# Side-chain choices in a minibinder against a DUF1795 protein

A surface of mixed chemistry poses a difficult problem: a binder must cover its nonpolar groups without leaving nearby polar groups buried and unpaired. The target here, a DUF1795 domain-containing protein from Enterobacteriaceae, presented such a surface, with leucine, methionine and valine lying among lysines, glutamines and exposed loop backbone. All structures and binding effects described here were predicted by computation, and none was measured experimentally.

Target sequence: MKINLSLCLILAALPFSSSFAQVQSVTPSEVTDKTATQYKTVQVLDGKASIALPAGFEKMSAQQITTRYATANPQPKEVWYIDTGKSVVSLAFSMPYPGKTLIDEHVPKLAAMVEKQMAAQKPVLTTKKVNGHTVSRLESAGKDVSGDGTTVHSIIQLSSFEDQLLMTTFHVSSQLKDKYYPVGEAALNSLKY

Starting binder, 63 residues in three helices: SLEELKREIEEAYEEVDDDSLASNLIIYALYIIDRDGDDIDEERLKIVKELFEEAREEVRRRQ

Predicted starting complex, target first:
């Protein structure tokens, strides 16, 4: 057997199940600029890619990823988030399985198969170009398994990165969706490598 | 059986080009089998079979 098959493709399709360690909640306006058109380009994936994020996003520590994504397999390689206490605003980068050459033209077919696997979440699949790459997005909503019943909205972007599948997943609680769903879309549209 | 299906898929994996859509579909199918193991349900097993059939069809398209 030529590869380690313990890696998990379905990480990003799960309802958001992590709970952030609770930090006293602040209003979103205190962690974001109310006139927020100021996006900063940050380096991600060991400096091999970049993404534009507004003020308020922080890089999650490895220990936080281990704790908050304990049920994910594999856990994301990198997570950026806004600390909102109970609510979710996060962007996660995962590479779910090793070592076959994935090119841009393969992405839509692979995304169609992921769509079938997550059919219970009734995802909407779209395909577009992002900075010269063909990407597919699966948009869905589900209940937060942490127990408060809040709906979490997800955008799962599938793309080829260094010839491997990159899953770039944006999650947002419904109470913050109006403010942050456009932010997640803009961030995903800004992904460059 | 699941073990026979897994073996058949693993054999097909050895014969497809590493740089192909077919290889990526096969890796996904094998991943589902590995994660679910003996607990794989009928829906997931159907997905595995569909991934494998799509991979075989892709091989035929490439001749």
């Amino acid at each position: 057997m030529k590869i380690n098959l313990s890696l998990c493709l379905i990480l990003a399709a799960l309802p958001f199940s992590s709970s952030f360690a609770q930090v006293q909640s602040v209003t979103p306006s205190e962690v974001t600029d109310k006139t927020a058109t100021q996006y900063k380009t940050v380096q991600v994936l060991d400096g091999k890619a970049s993404i534009a994020l507004p003020a308020g996003f922080e890089k999650m520590s490895a220990q936080q990823i281990t704790t908050r994504y304990a049920t994910a397999n594999p856990q994301p390689k990198e997570v950026w988030y806004i600390d909102t206490g109970k609510s979710v605003v996060s962007l996660a980068f995962s590479m779910p399985y090793p070592g076959k050459t994935l090119i841009d033209e393969h992405v839509p077919k692979l995304a169609a198969m992921v769509e079938k696997q997550m059919a219970a979440q009734k995802p909407v699949l779209t395909t577009k170009k992002v900075n010269g790459h063909t990407v597919s997005r699966l948009e869905s909503a589900g209940k937060d398994v942490s127990g408060d019943g809040t709906t979490v909205h997800s955008i799962i972007q599938l793309s080829s990165f260094e010839d491997q599948l990159l899953m770039t997943t944006f999650h947002v609680s419904s109470q913050l969706k109006d403010k942050y769903y456009p932010v997640g879309e803009a961030a995903l549209n800004s992904l460059k490598y | 059986s699941l073990e026979e299906l897994k073996r058949e898929i693993e054999e097909a994996y050895e014969e497809v080009d590493d740089d192909s859509l077919a290889s990526n579909l096969i890796i996904y199918a094998l991943y589902i089998i590995d994660r679910d193991g003996d607990d794989i349900d009928e829906e997931r097993l159907k997905i595995v079979k569909e991934l494998f059939e799509e991979a075989r069809e892709e091989v035929r398209r490439r001749q």

Each variant was made from the working design, meaning the best one up to that point.

## 1. R35E

Arg35, in the binder's second helix, rested against target Asn73. With glutamate in its place, predicted binding was reduced, and the starting sequence remained the working design. The variant could not be placed reliably on the target, so it was unclear whether the reversed charge or the shorter side chain was responsible.

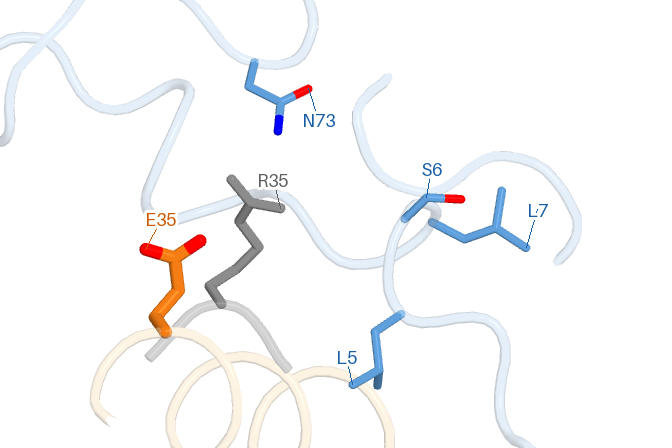
R35E is shown with the old side chain in gray, the new one in orange, and target Leu5, Ser6, Leu7 and Asn73 in blue. Dashes in these pictures mark polar contacts in a single prediction; only those that persist from model to model count as bonds in the text.

## 2. D19E and I32S

The binder's loop residue Asp19 lay against target Thr101, while Ile32 in helix 2 grazed target Gln117. Swapping both left predicted binding essentially unchanged, and neither swap was kept. Glu19 still met Thr101, and Ser32 had no lasting partner. The binder shifted, losing hydrogen bonds from its Tyr13 to target Lys100 and from its Leu21 backbone to target His106.

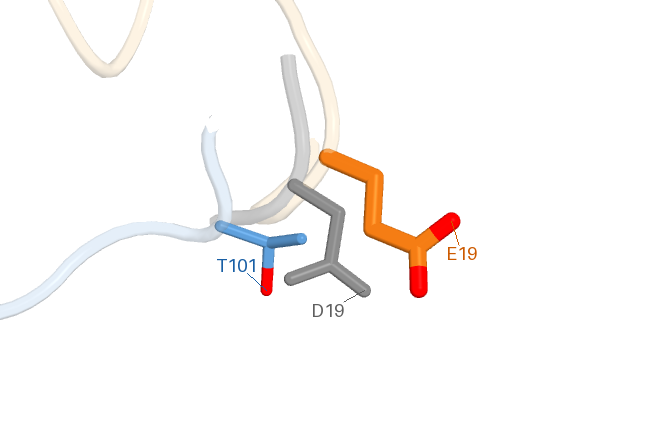
D19E is shown beside target Thr101.

## 3. Y31V

Tyr31 in helix 2, which leaned on target Leu7, was shortened to valine. Predicted affinity rose sharply, making this the working design. Val31 contacted target Tyr97, and binder Leu25 gained contact with target Leu110. In this setting, the smaller side chain may have let the helix settle more closely onto nonpolar surface.

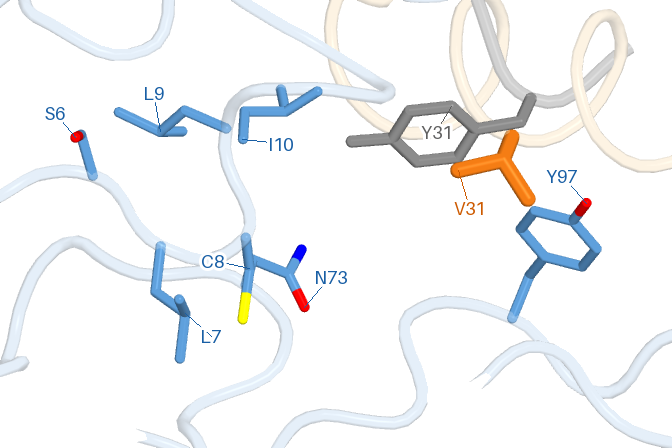
Y31V appears with target residues including Leu7, Asn73 and Tyr97.

## 4. V31Y and E43H

Val31, in contact with target Tyr97, reverted to tyrosine, while Glu43 in helix 3, which had no consistent partner, became histidine. The modelled interface improved, and both swaps were carried forward.

Tyr31 now lay against target Pro96 and Tyr97 and hydrogen-bonded to the Pro96 backbone. His43 contacted target Gln117 and bonded to its backbone. Binder Ile47 and Glu50 both engaged target Lys116, the latter through a salt bridge, although Leu25 and Glu54 lost packing contacts. This variant differed from the start only by E43H, so histidine accounted for the gain over that sequence, perhaps by anchoring helix 3 and letting Tyr31 sit differently.

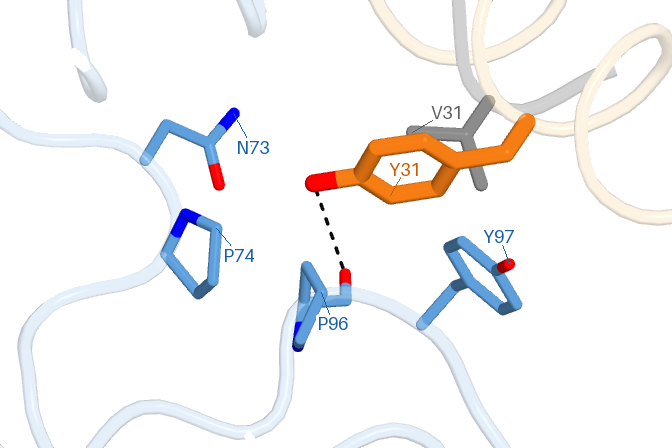
V31Y is drawn with target Asn73, Pro74, Pro96 and Tyr97.

## 5. L25Y

Leu25 in helix 2 made only glancing contact with target Lys109, Leu110 and Met113. The tyrosine variant was expected to be a stronger binder and became the working design. Tyr25 pressed against Leu110 and Met113, suggesting that its ring covered a nonpolar patch that leucine had reached poorly. The binder also moved, and its Tyr31 left target Pro96 and Tyr97 for Cys8.

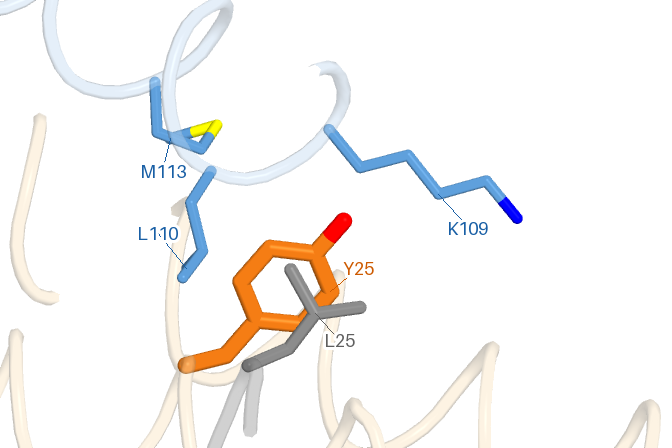
L25Y is shown with target Lys109, Leu110 and Met113.

## 6. I27A and D36L

Both swaps lay in helix 2, where Ile27 brushed target Leu5, Tyr97 and Pro98, and Asp36 had no regular contact. Together they were computed to be favorable, and both were retained.

In a shifted pose, Ala27 and binder Tyr28 met target Tyr97, though Tyr28 left Met113. Binder Tyr31 returned from target Cys8 to Pro96, and binder Arg44 hydrogen-bonded to the target's Gln117 backbone. Leu36 found no stable partner. Alanine may have made room for the Tyr97 ring, but the two swaps' contributions could not be separated.

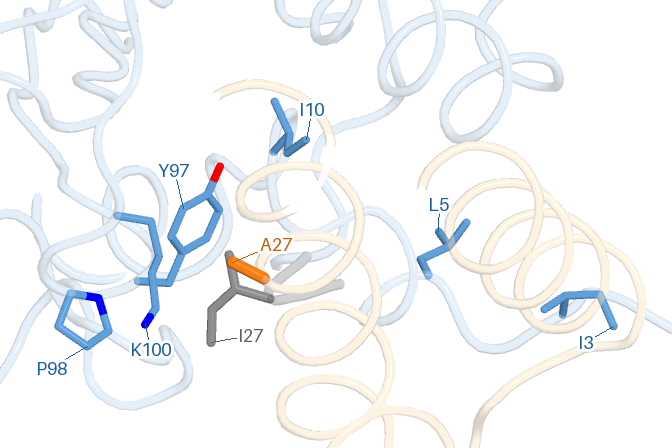
I27A appears with target residues including Leu5, Tyr97 and Pro98.

## 7. I47E

Ile47 in helix 3 sat against target Lys116 and Gln117. On its replacement with glutamate, predicted affinity fell steeply, so isoleucine stayed. Glu47 merely skimmed target Gln117 and Ala120, the binder shifted, and its His43 lost hydrogen bonds to the backbone of Lys116 and Gln117. New contacts elsewhere did not compensate. Isoleucine probably suited the methylene groups of those long polar side chains, where a carboxylate would be costly to bury.

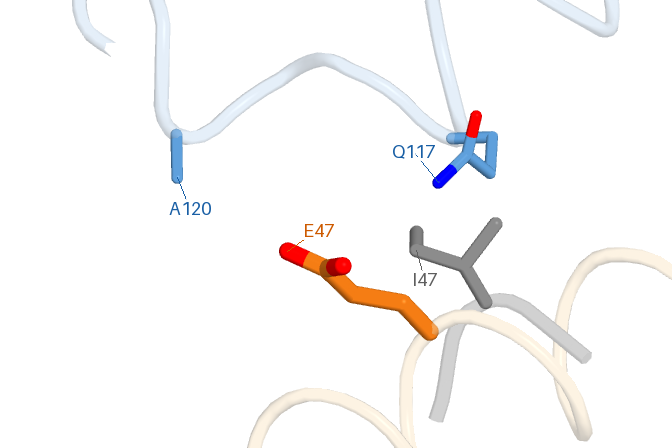
I47E is shown with target Gln117 and Ala120, with the previous binder superimposed on the new pose.

## 8. Y28F

Tyr28 in helix 2 contacted target Tyr97, Leu110 and Val114 and hydrogen-bonded to Gln117. Removing its hydroxyl reduced predicted binding, and the swap was dropped. Phe28 kept those neighbors and added target Ile10 and Met113, but could not form the hydrogen bond. Binder Asn24 also lost its hold on Tyr97. The hydroxyl therefore seemed to be worth more than the added nonpolar contact.

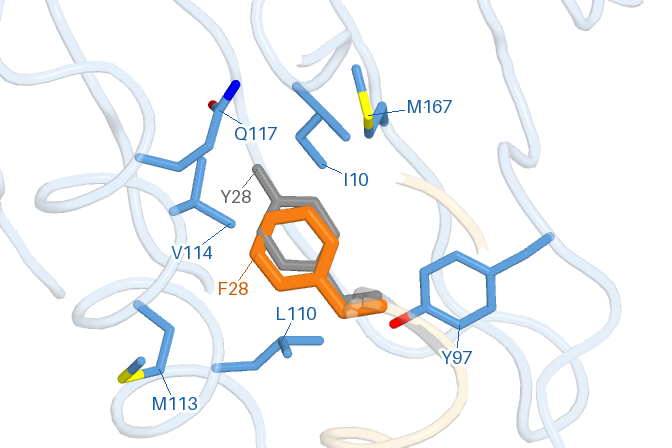
Y28F is drawn among target residues including Tyr97, Leu110, Val114 and Gln117.

## 9. Y28L

Leucine next replaced the same tyrosine, whose ring lay among target Tyr97, Leu110 and Val114. The modelled interface deteriorated greatly, and the working design kept Tyr28. Leu28 made only faint contact with those residues and Met113. It apparently lacked the reach to fill the site, as well as a polar group for Gln117.

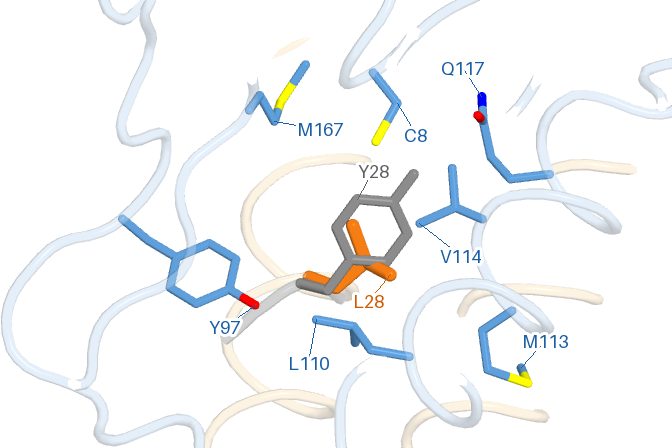
Y28L appears with target residues including Tyr97, Leu110, Met113 and Val114.

## 10. Y31T and H43M

In the working design, Tyr31 rested on target Leu9, Pro74 and Pro96, while His43 bonded to the backbone of target Lys116 and Gln117. The double variant was expected to be a weaker binder and was set aside. Thr31 reached only target Ile10, Met43 made no persistent contact, and binder Arg44 lost its bond to the Gln117 backbone. Lost ring packing, lost hydrogen bonds or both could have explained the decline.

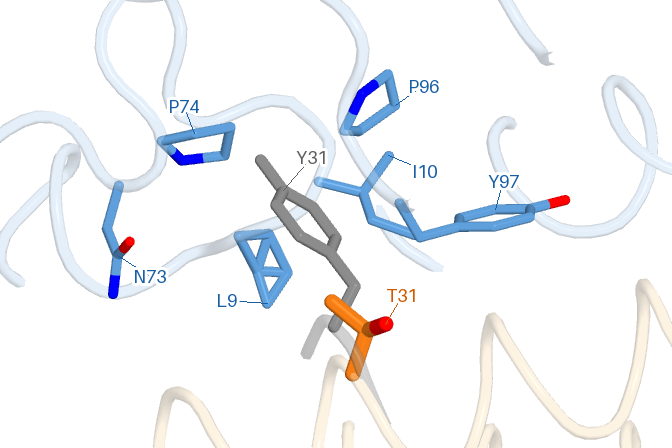
Y31T is shown with target residues including Leu9, Ile10, Pro74 and Pro96.

## 11. Y28R

This swap put arginine where Tyr28 had joined target Tyr97, Leu110, Val114 and Gln117. It was computed to be highly unfavorable and was not adopted. No dependable pose emerged, so the new contacts were unknown. One plausible difficulty was the placement of a charged group among largely nonpolar neighbors.

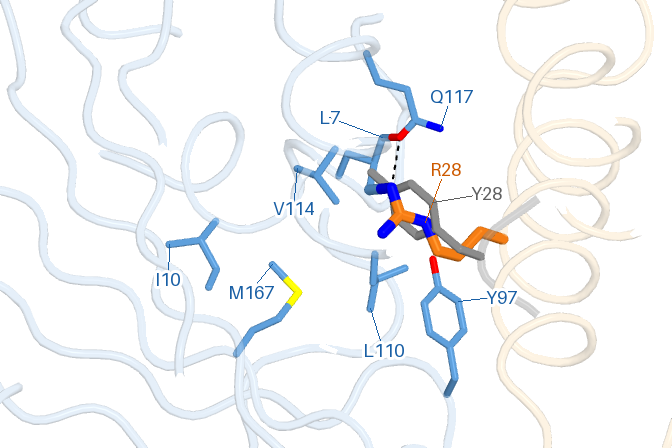
Y28R is drawn with target residues including Tyr97, Leu110, Val114 and Gln117.

## 12. D41W

Asp41, in the binder loop before helix 3, made no sustained contact with the target. Tryptophan there greatly reduced predicted binding, so aspartate remained. Trp41 likewise had no regular partner, while binder Tyr13 and Arg44 lost their hydrogen bonds to the target. The contacts did not explain so large an effect, although aspartate may have supported the loop's shape.

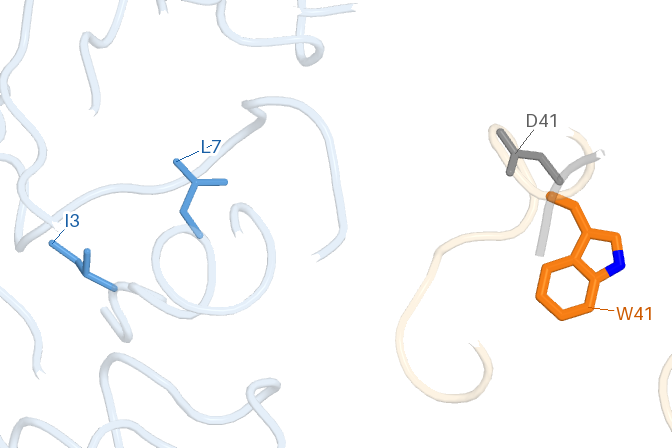
D41W is shown with target Ile3 and Leu7.

## 13. L36Y

Leu36, late in helix 2 and without a consistent target partner, became tyrosine. Predicted affinity stayed about level, and the working design kept leucine. Tyr36 only brushed target Ile10 and Gln117, and binder Ile32 gained contact with Gln117. The ring probably lay too near the edge of the interface to contribute much.

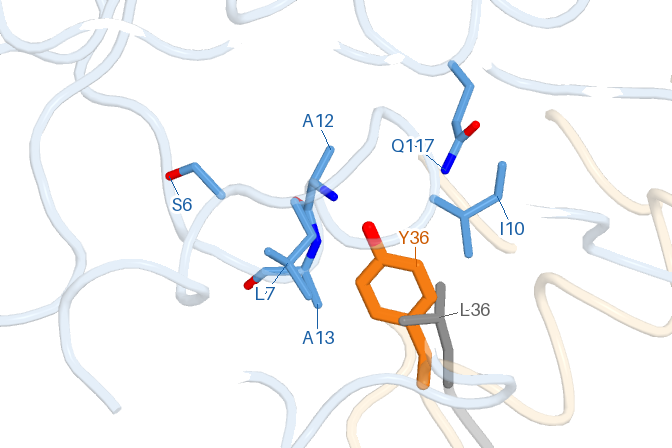
L36Y appears with target residues including Ile10 and Gln117.

## 14. Y28I

Isoleucine took the place of Tyr28, the partner of target Tyr97, Leu110, Val114 and Gln117. The variant was expected to be a much weaker binder and was discarded. Ile28 retained only Tyr97, and binder His43 and Arg44 lost hydrogen bonding to the target backbone. Like leucine, a branched aliphatic group seemed unable to span the space that a flat ring had filled.

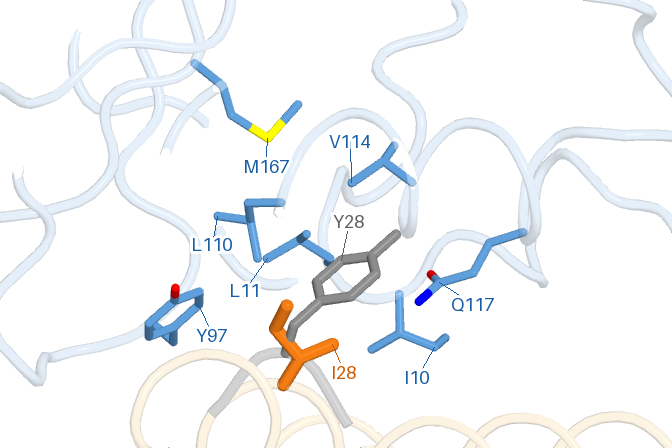
Y28I is shown among target residues including Tyr97, Leu110, Val114 and Gln117.

## 15. D39R

The binder's loop residue Asp39 had no lasting contact with the target. Reversing its charge left predicted binding about the same, and the swap was not carried forward. Arg39 also lacked a steady partner, consistent with a position facing solvent. Binder Tyr13 lost its hydrogen bond to target Lys100, as it had in both neutral and unfavorable variants, so that loss alone explained little.

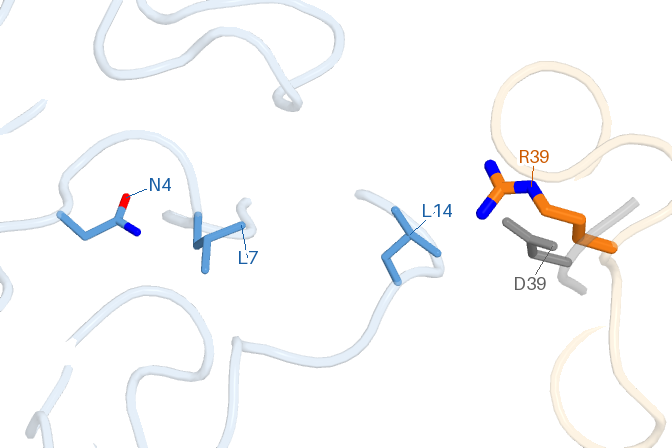
D39R is drawn with target Asn4, Leu7 and Leu14.

## 16. R44L

Arg44 in helix 3 lay along target Gln117 and hydrogen-bonded to its backbone. With leucine there, predicted affinity hardly changed, and the working design stood. Leu44 preserved the packing without the bond. Binder Tyr25 and Tyr28 gained contacts, while Tyr13 and Asn24 lost some. The arginine's hydrogen bond thus appeared dispensable or readily offset.

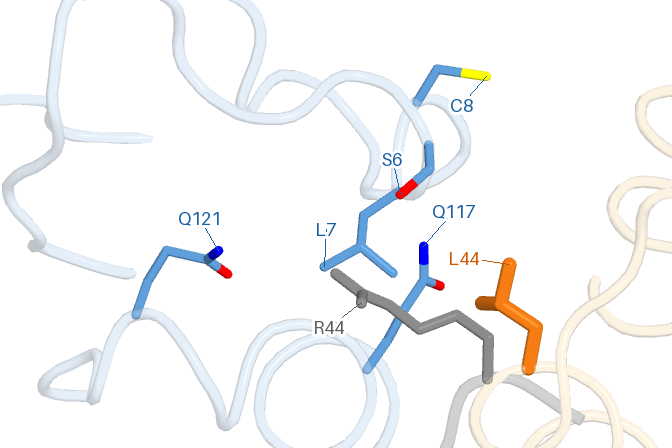
R44L appears with target residues including Gln117 and Gln121.

## What the target asked of a binder

The best design was variant 6, which carried L25Y, I27A, D36L and E43H. Its interface was modelled with confidence, and its predicted binding was far better than that of the start.

Final sequence: SLEELKREIEEAYEEVDDDSLASNYIAYALYIIDRLGDDIDEHRLKIVKELFEEAREEVRRRQ

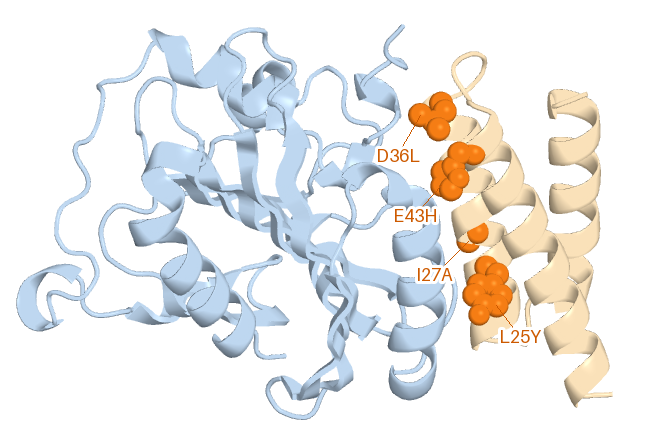
The final complex is shown with the target in pale blue, the binder in pale orange, and side chains that differ from the start as orange spheres.

The predictions favored an aromatic face on binder helix 2. Position 28 was best served by tyrosine, with its ring against target Tyr97, Leu110 and Val114 and its hydroxyl bonded to Gln117. A second tyrosine at binder position 25 covered target Leu110 and Met113. A small residue at 27 fitted beside target Tyr97, although alanine was tested only together with Leu36. Position 31 depended on context, since both valine and tyrosine appeared in favorable variants.

On helix 3, the models preferred histidine at 43 for hydrogen bonding to the target backbone, and nonpolar isoleucine at 47 against target Lys116 and Gln117. Binder positions 36, 39 and 44 tolerated the single swaps tried. The predictions argued against removing the ring or hydroxyl at 28, introducing arginine there or glutamate at 47, and replacing loop Asp41 with bulky tryptophan, even though that aspartate made no steady contact with the target.